# Minibinder mutations against a RimJ/RimL family N-acetyltransferase

The surface this binder covers is mainly one face of a target helix, where glycines and hydrophobic side chains lie among charged ones, together with a neighboring stretch near the target's N-terminus. The target is a RimJ/RimL family protein N-acetyltransferase from Microbacteriaceae, and the binder is a 65-residue minibinder. All structures and binding effects here are computed, not measured.

Target sequence: MTVSTARLSLAKLSVVDFDAMWSIHADPLTNEFNPAGPLTDRAKAQRQFGEWLGHWHEHGFGYWTVRDADGIVGFTGIRFSTWNERTVLNLSYRYTPSAWGKGYATEGATAAVELWRAEHSEHPIIAYTTPGNIGSQKTALAVGLERRSDLDRVTGEALGDDIVFALGW

Starting design: SVEDKLKKRYEEVNKLLNPEEQKKLKKLYKGFRLRPGLSDEELFFIFEARLERLLDYIEEKEKEK

Structure prediction before any mutation:
Amino acid sequence: MTVSTARLSLAKLSVVDFDAMWSIHADPLTNEFNPAGPLTDRAKAQRQFGEWLGHWHEHGFGYWTVRDADGIVGFTGIRFSTWNERTVLNLSYRYTPSAWGKGYATEGATAAVELWRAEHSEHPIIAYTTPGNIGSQKTALAVGLERRSDLDRVTGEALGDDIVFALGW
Amino acid sequence: SVEDKLKKRYEEVNKLLNPEEQKKLKKLYKGFRLRPGLSDEELFFIFEARLERLLDYIEEKEKEK
């Protein structure tokens, strides 16, 4: 299933997208505020990609491969997860640095929130990030998620605890 | 073939597990052999991800003992 926005194609994840997924997630620039650090280990990248493929197979939706006119620019979407023992839709968005500053994260995440509202609103939708990741926070707010400090998760990480934005909690 | 690769991976891991863990691995492996609609490459990615989750769980439980 492919969803189109004004400038983006959001397509079902395919095995041929692994190299792009790995490249984007291994880039130090996309991990500046990620406590786990760059995903440089190929085996870990394969496991994460396999989890994304498995979600698509089991549920018929998941994280999309995002393309603009020039090719793959990132990954965004929703998938089932657990937060405080509650089933949630986890909103994620990550883009190659060359695509930053074009409003793509907001554009793609808007489609993900629309999918949540149309088909999955029996569960909350959440996004979480760290206090220093202002860009991720702005994207979450721009697509309508609200700051929910009561849902924050103490991690003890140097980059700070997980701060949460949500709808439908 | 991917079926041969999955079988080899299953057998290699199974040798390292106790009987209770082997039952869990067998259930996982059997479930994937019965999943139509996946390409060979999809099967490999998904099985390896699920296998690693099982191994992490086993390791975590052993630390609790």

The binder's third helix supplies most of the starting interface. Its Phe45, Ile46 and Ala49 cover the area around target Gly50, Leu53 and Gly54, while its Arg50, Arg53 and Asp56 form salt bridges with target Glu58, Glu51 and Arg47, respectively. Each mutant is made from, and compared with, the working design, meaning the best so far.

## P36H and I46N

Binder Pro36 grazes target His57 from a loop, and binder Ile46 rests on target Leu53 and Gly54. In mutant P36H/I46N, predicted binding is greatly diminished.

The mutant cannot be placed reliably on the target. A polar asparagine probably suits this nonpolar patch poorly, though losing the proline may also matter.

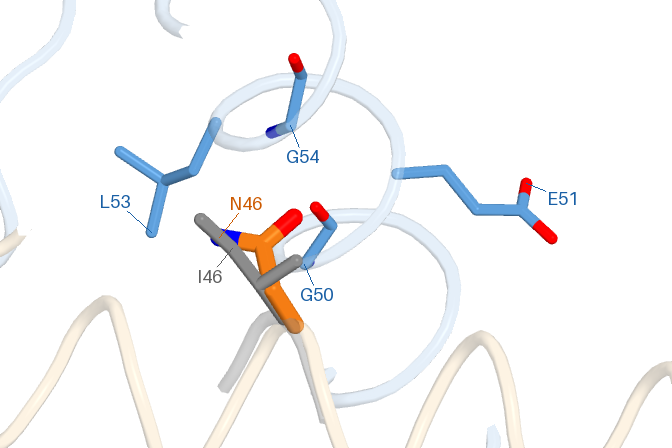
I46N laid onto the earlier pose near target Gly50, Glu51, Leu53 and Gly54, with the old side chain gray, the new one orange and target residues blue. Here and below, any dashes link polar atoms that lie close in one sampled model; some don't hold up in repeat predictions, and the text doesn't count them.

## R35K

Arg35, in the binder loop, lightly brushes target His57 and Glu58. This entry lists the predicted effect on binding as essentially null.

Lysine keeps a faint contact with target His57, so the swap seems to exchange one marginal positive side chain for another. The starting design stays in place.

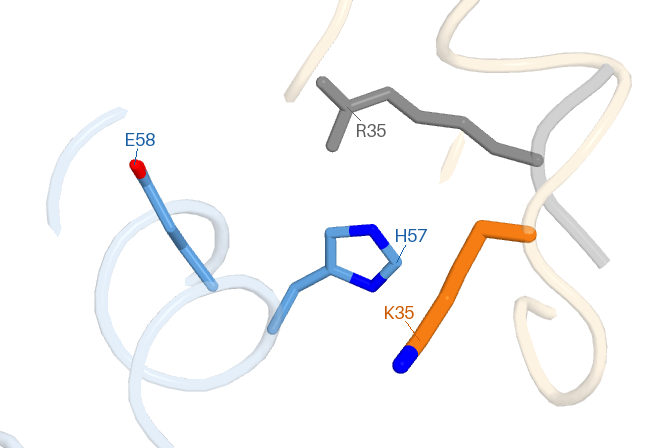
R35K beside target His57 and Glu58.

## I46L

Binder Ile46 lies against target Leu53 and Gly54. What is modeled here is I46L, and it appears to impair binding severely.

No dependable binding arrangement emerges. Since leucine is similarly hydrophobic, the position probably depends on isoleucine's particular branched shape.

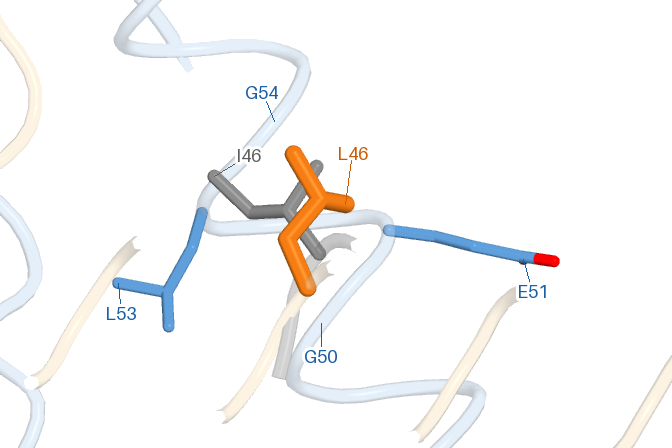
I46L with target Gly50, Glu51, Leu53 and Gly54.

## L38F

Leu38, in the binder loop, leans on target His57. L38F enters as a large predicted improvement on the working design.

Phenylalanine reaches target Lys12 and Trp56 as well as His57. Binder Arg33 and Arg35 gain hydrogen bonds to that histidine, and Arg35 also settles against it, while binder Arg50 loses its salt bridge to target Glu58. The broad ring plausibly seats the whole loop better. L38F is carried forward.

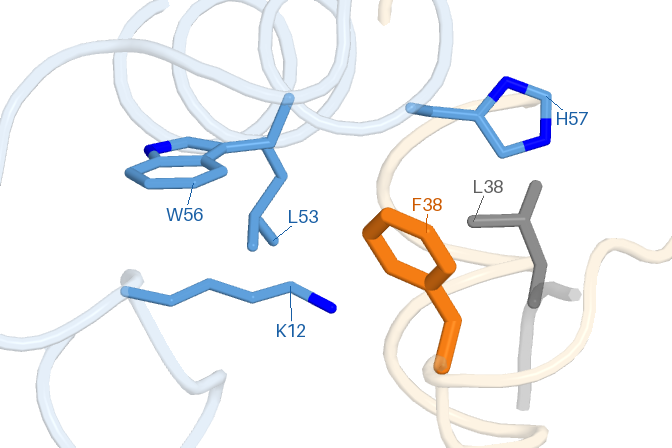
L38F, with the old binder laid onto the new pose, among target Lys12, Leu53, Trp56 and His57.

## E52Q

Glu52, on the binder's third helix, touches target Arg47. The note on E52Q is that predicted affinity stays about as it is.

Glutamine makes the same contact, suggesting that the negative charge contributes little. The mutation is not kept.

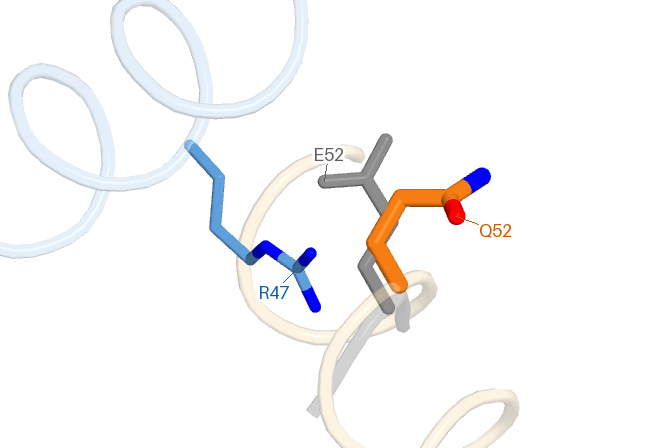
E52Q next to target Arg47.

## E41G

Glu41, early in the binder's third helix, sits against target Val15. According to the structural model, E41G decreases binding.

Glycine holds no consistent contact with the target. The missing side chain and glycine's tendency to loosen helices could both contribute.

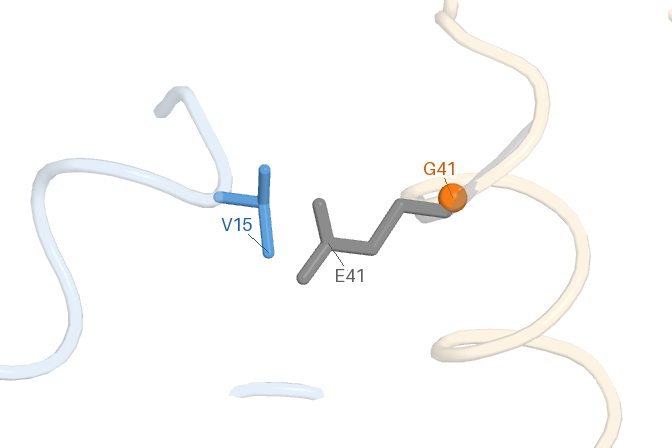
E41G beside target Val15.

## E42L and R50A

Binder Glu42 lies against target Ser14 and Val15, hydrogen bonding to the serine and to the valine backbone. Binder Arg50 hydrogen bonds to target His57 and the Gly54 backbone. In this mutant, modeled binding is sharply diminished.

Its position on the target is uncertain. Neither new side chain can form those hydrogen bonds, a likely cost that this pair cannot assign to either mutation.

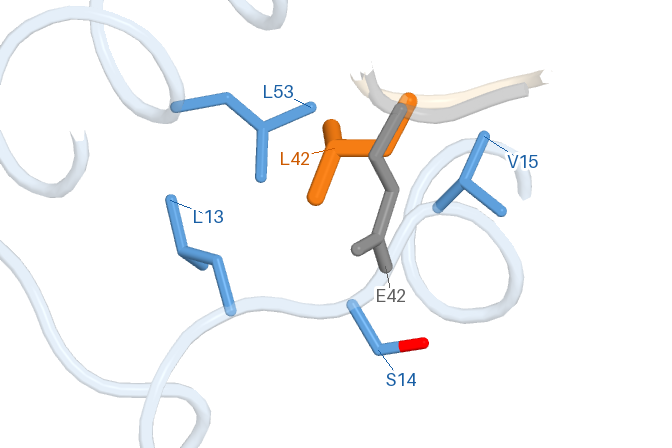
E42L laid onto the earlier pose, with target Leu13, Ser14, Val15 and Leu53.

## L43F and R53I

On the binder's third helix, Leu43 just reaches target His57, and Arg53 forms a salt bridge with target Glu51 while close to the like-charged target Arg47. The pair's predicted effect on binding goes down as unfavorable.

The phenylalanine now presses on target His57, and the isoleucine contacts target Glu51. Losing the salt bridge may outweigh the added packing, but neither mutation is tested alone.

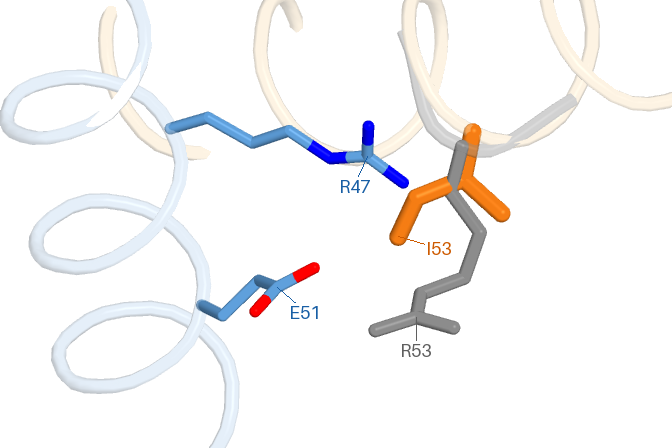
R53I near target Arg47 and Glu51.

## R33L and E42K

Binder Arg33 makes a backbone hydrogen bond to target His57, and binder Glu42 hydrogen bonds to target Ser14 and Val15. Modeled together, R33L and E42K appear to impair binding heavily.

The complex has no trustworthy geometry. Lysine cannot accept hydrogen bonds as glutamate does, which makes E42K a plausible cause, although R33L may share responsibility.

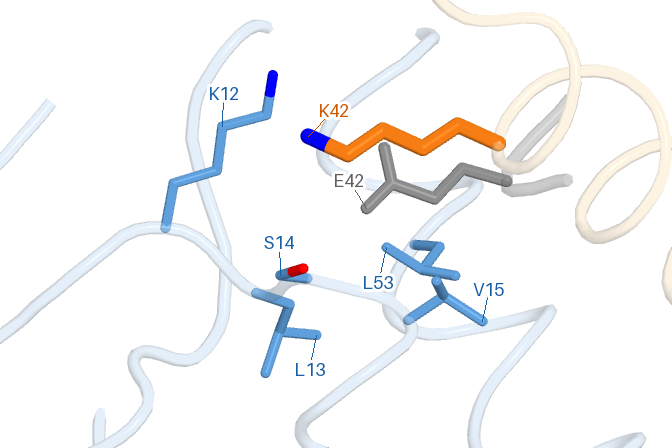
E42K laid onto the earlier pose, with target Lys12, Leu13, Ser14, Val15 and Leu53.

## F38H

Binder Phe38 nestles among target Lys12, Trp56 and His57. F38H enters as a large predicted regression from the working design.

The placement is too uncertain to give contacts. Histidine is aromatic but smaller and more polar. Taken with the leucine comparison, this suggests that the site favors a large nonpolar ring.

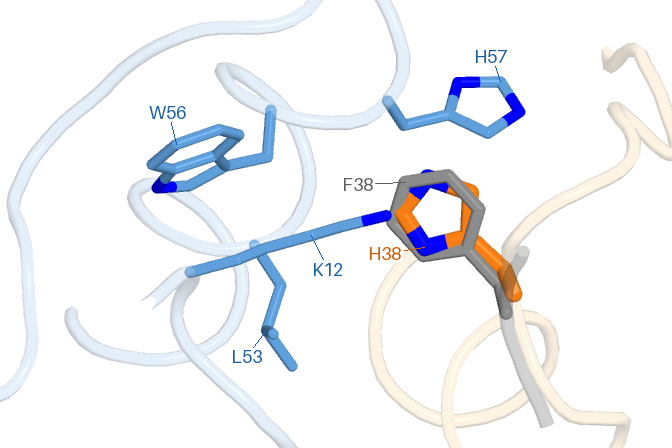
F38H among target Lys12, Leu53, Trp56 and His57.

## R33V

Arg33 in the binder loop holds target His57 through a backbone hydrogen bond. Note on R33V: it weakens predicted affinity.

Valine retains that bond, so the contacts do not explain the loss. Its branching close to the backbone might disfavor the loop's bound shape.

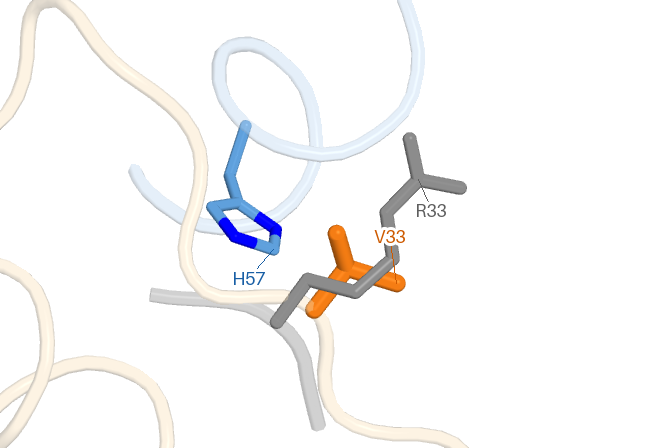
R33V beside target His57.

## R35K and E52A

Binder Arg35 now rests on target His57 and hydrogen bonds to its backbone, while binder Glu52 touches target Arg47. According to the structural model, the pair increases binding.

Lysine and alanine keep these same contacts, leaving the gain unexplained. Alanine's strong helix preference could help where glutamine does not. However, E52A is never tested alone, and the neutral R35K result comes from before L38F. Both mutations join the working design.

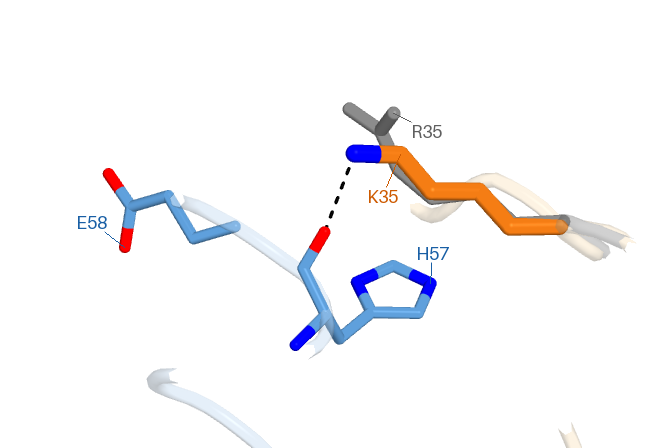
R35K with target His57 and Glu58.

## G37Y

Gly37, in the binder loop, makes a backbone hydrogen bond to target Lys12. In mutant G37Y, computed binding is greatly diminished.

Tyrosine keeps the bond and reaches target Met1. Binder Glu42 gains a salt bridge with target Lys12 but leaves target Leu53, and binder Ala49 loses touch with target Glu51. The loop may need a backbone shape that glycine adopts easily, with tyrosine disturbing how the adjoining helix sits.

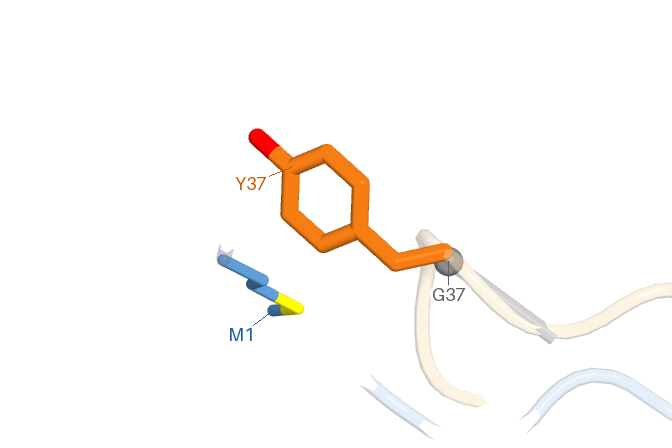
G37Y near target Met1.

## R50K

Binder Arg50 hydrogen bonds to target His57 and the Gly54 backbone. This entry lists the predicted effect of R50K as about null.

Lysine loses both bonds and only skims target Glu58, while binder Ala49 gains contact with target Arg47. The bonds seem dispensable or compensated, hinting that E42L is the costlier half of E42L/R50A. The working design keeps arginine.

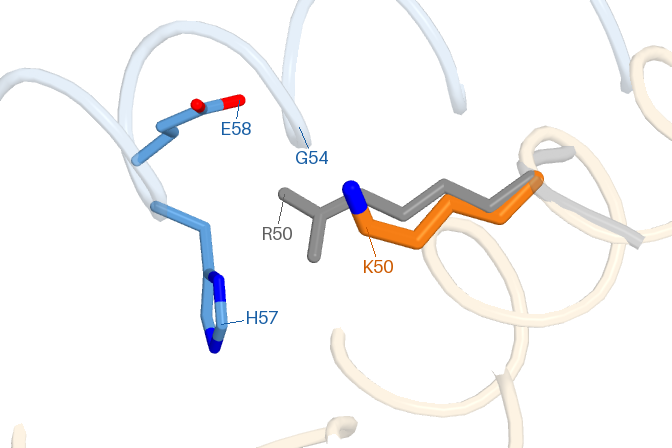
R50K with target Gly54, His57 and Glu58.

## E41L and I46K

Binder Glu41 touches target Val15, and binder Ile46 now covers target Leu53, Gly54 and His57. What is modeled here is E41L with I46K, and it appears to impair binding severely.

No convincing bound orientation results. Burying a lysine's charge is the likelier problem, given the sensitivity seen with I46L, but E41L may contribute.

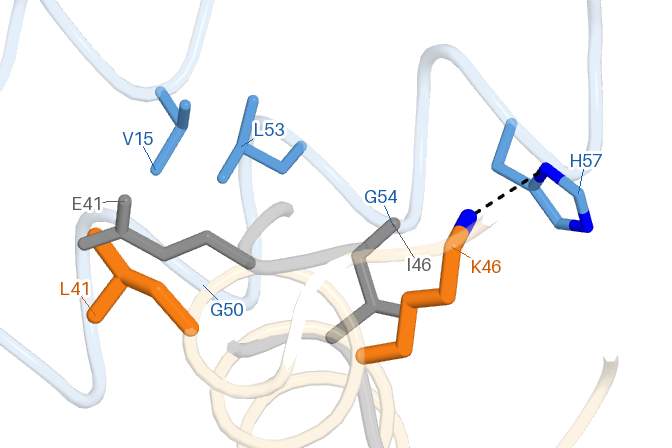
I46K and E41L with target Val15, Gly50, Leu53, Gly54 and His57.

## F45L

Phe45, on the binder's third helix, spreads over target Val15, Gln46, Phe49 and Leu53. F45L enters as a predicted improvement on the working design.

Leucine touches only target Leu53, so the contacts alone do not account for the gain. A smaller side chain may let the helix sit with less strain. F45L is kept.

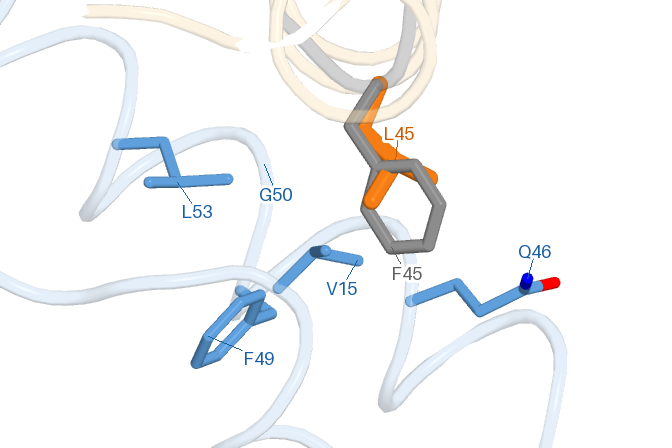
F45L among target Val15, Gln46, Phe49, Gly50 and Leu53.

## The resulting design

The best design overall carries R35K, L38F, F45L and E52A. It is predicted to bind far better than the start, and its interface is modeled with confidence.

Final sequence: SVEDKLKKRYEEVNKLLNPEEQKKLKKLYKGFRLKPGFSDEELFLIFEARLARLLDYIEEKEKEK

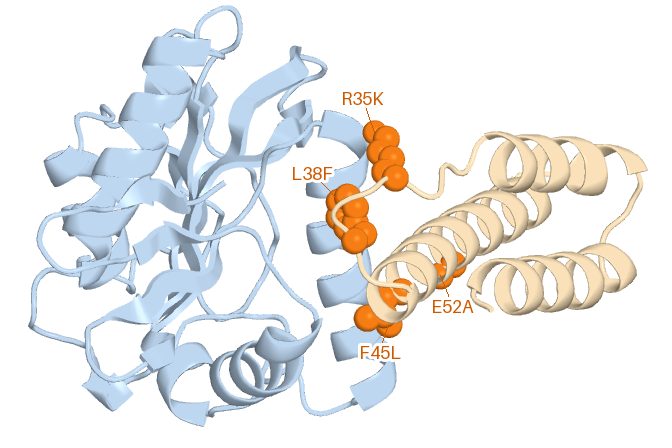
The whole final complex, with the target pale blue, the binder pale orange and side chains that differ from the start as orange spheres.

## What this target wants from a binder

The predictions favor hydrophobic side chains of specific shape: binder Phe38 against target Lys12, Trp56 and His57, and binder Ile46 over target Leu53, Gly54 and His57. At binder position 45 they prefer leucine to the bulkier phenylalanine.

Around this core, the favored binder keeps Glu41 against target Val15 and Glu42 hydrogen bonded to target Ser14 and Val15, although the evidence for Glu42 comes only from paired mutations. Its loop keeps Arg33 and Gly37, whose side-chain identity seems to matter even though they bond through the backbone. Binder Lys35 and Ala52 are favored as a pair, and position 50 accepts arginine or lysine. The salt bridge from binder Asp56 to target Arg47 persists but is untested.

The predictions argue against histidine or leucine at binder position 38, tyrosine at 37, valine at 33, glycine at 41 and the L43F/R53I pair. They also disfavor every tested mutant that replaces binder Glu42 or Ile46, including the conservative I46L.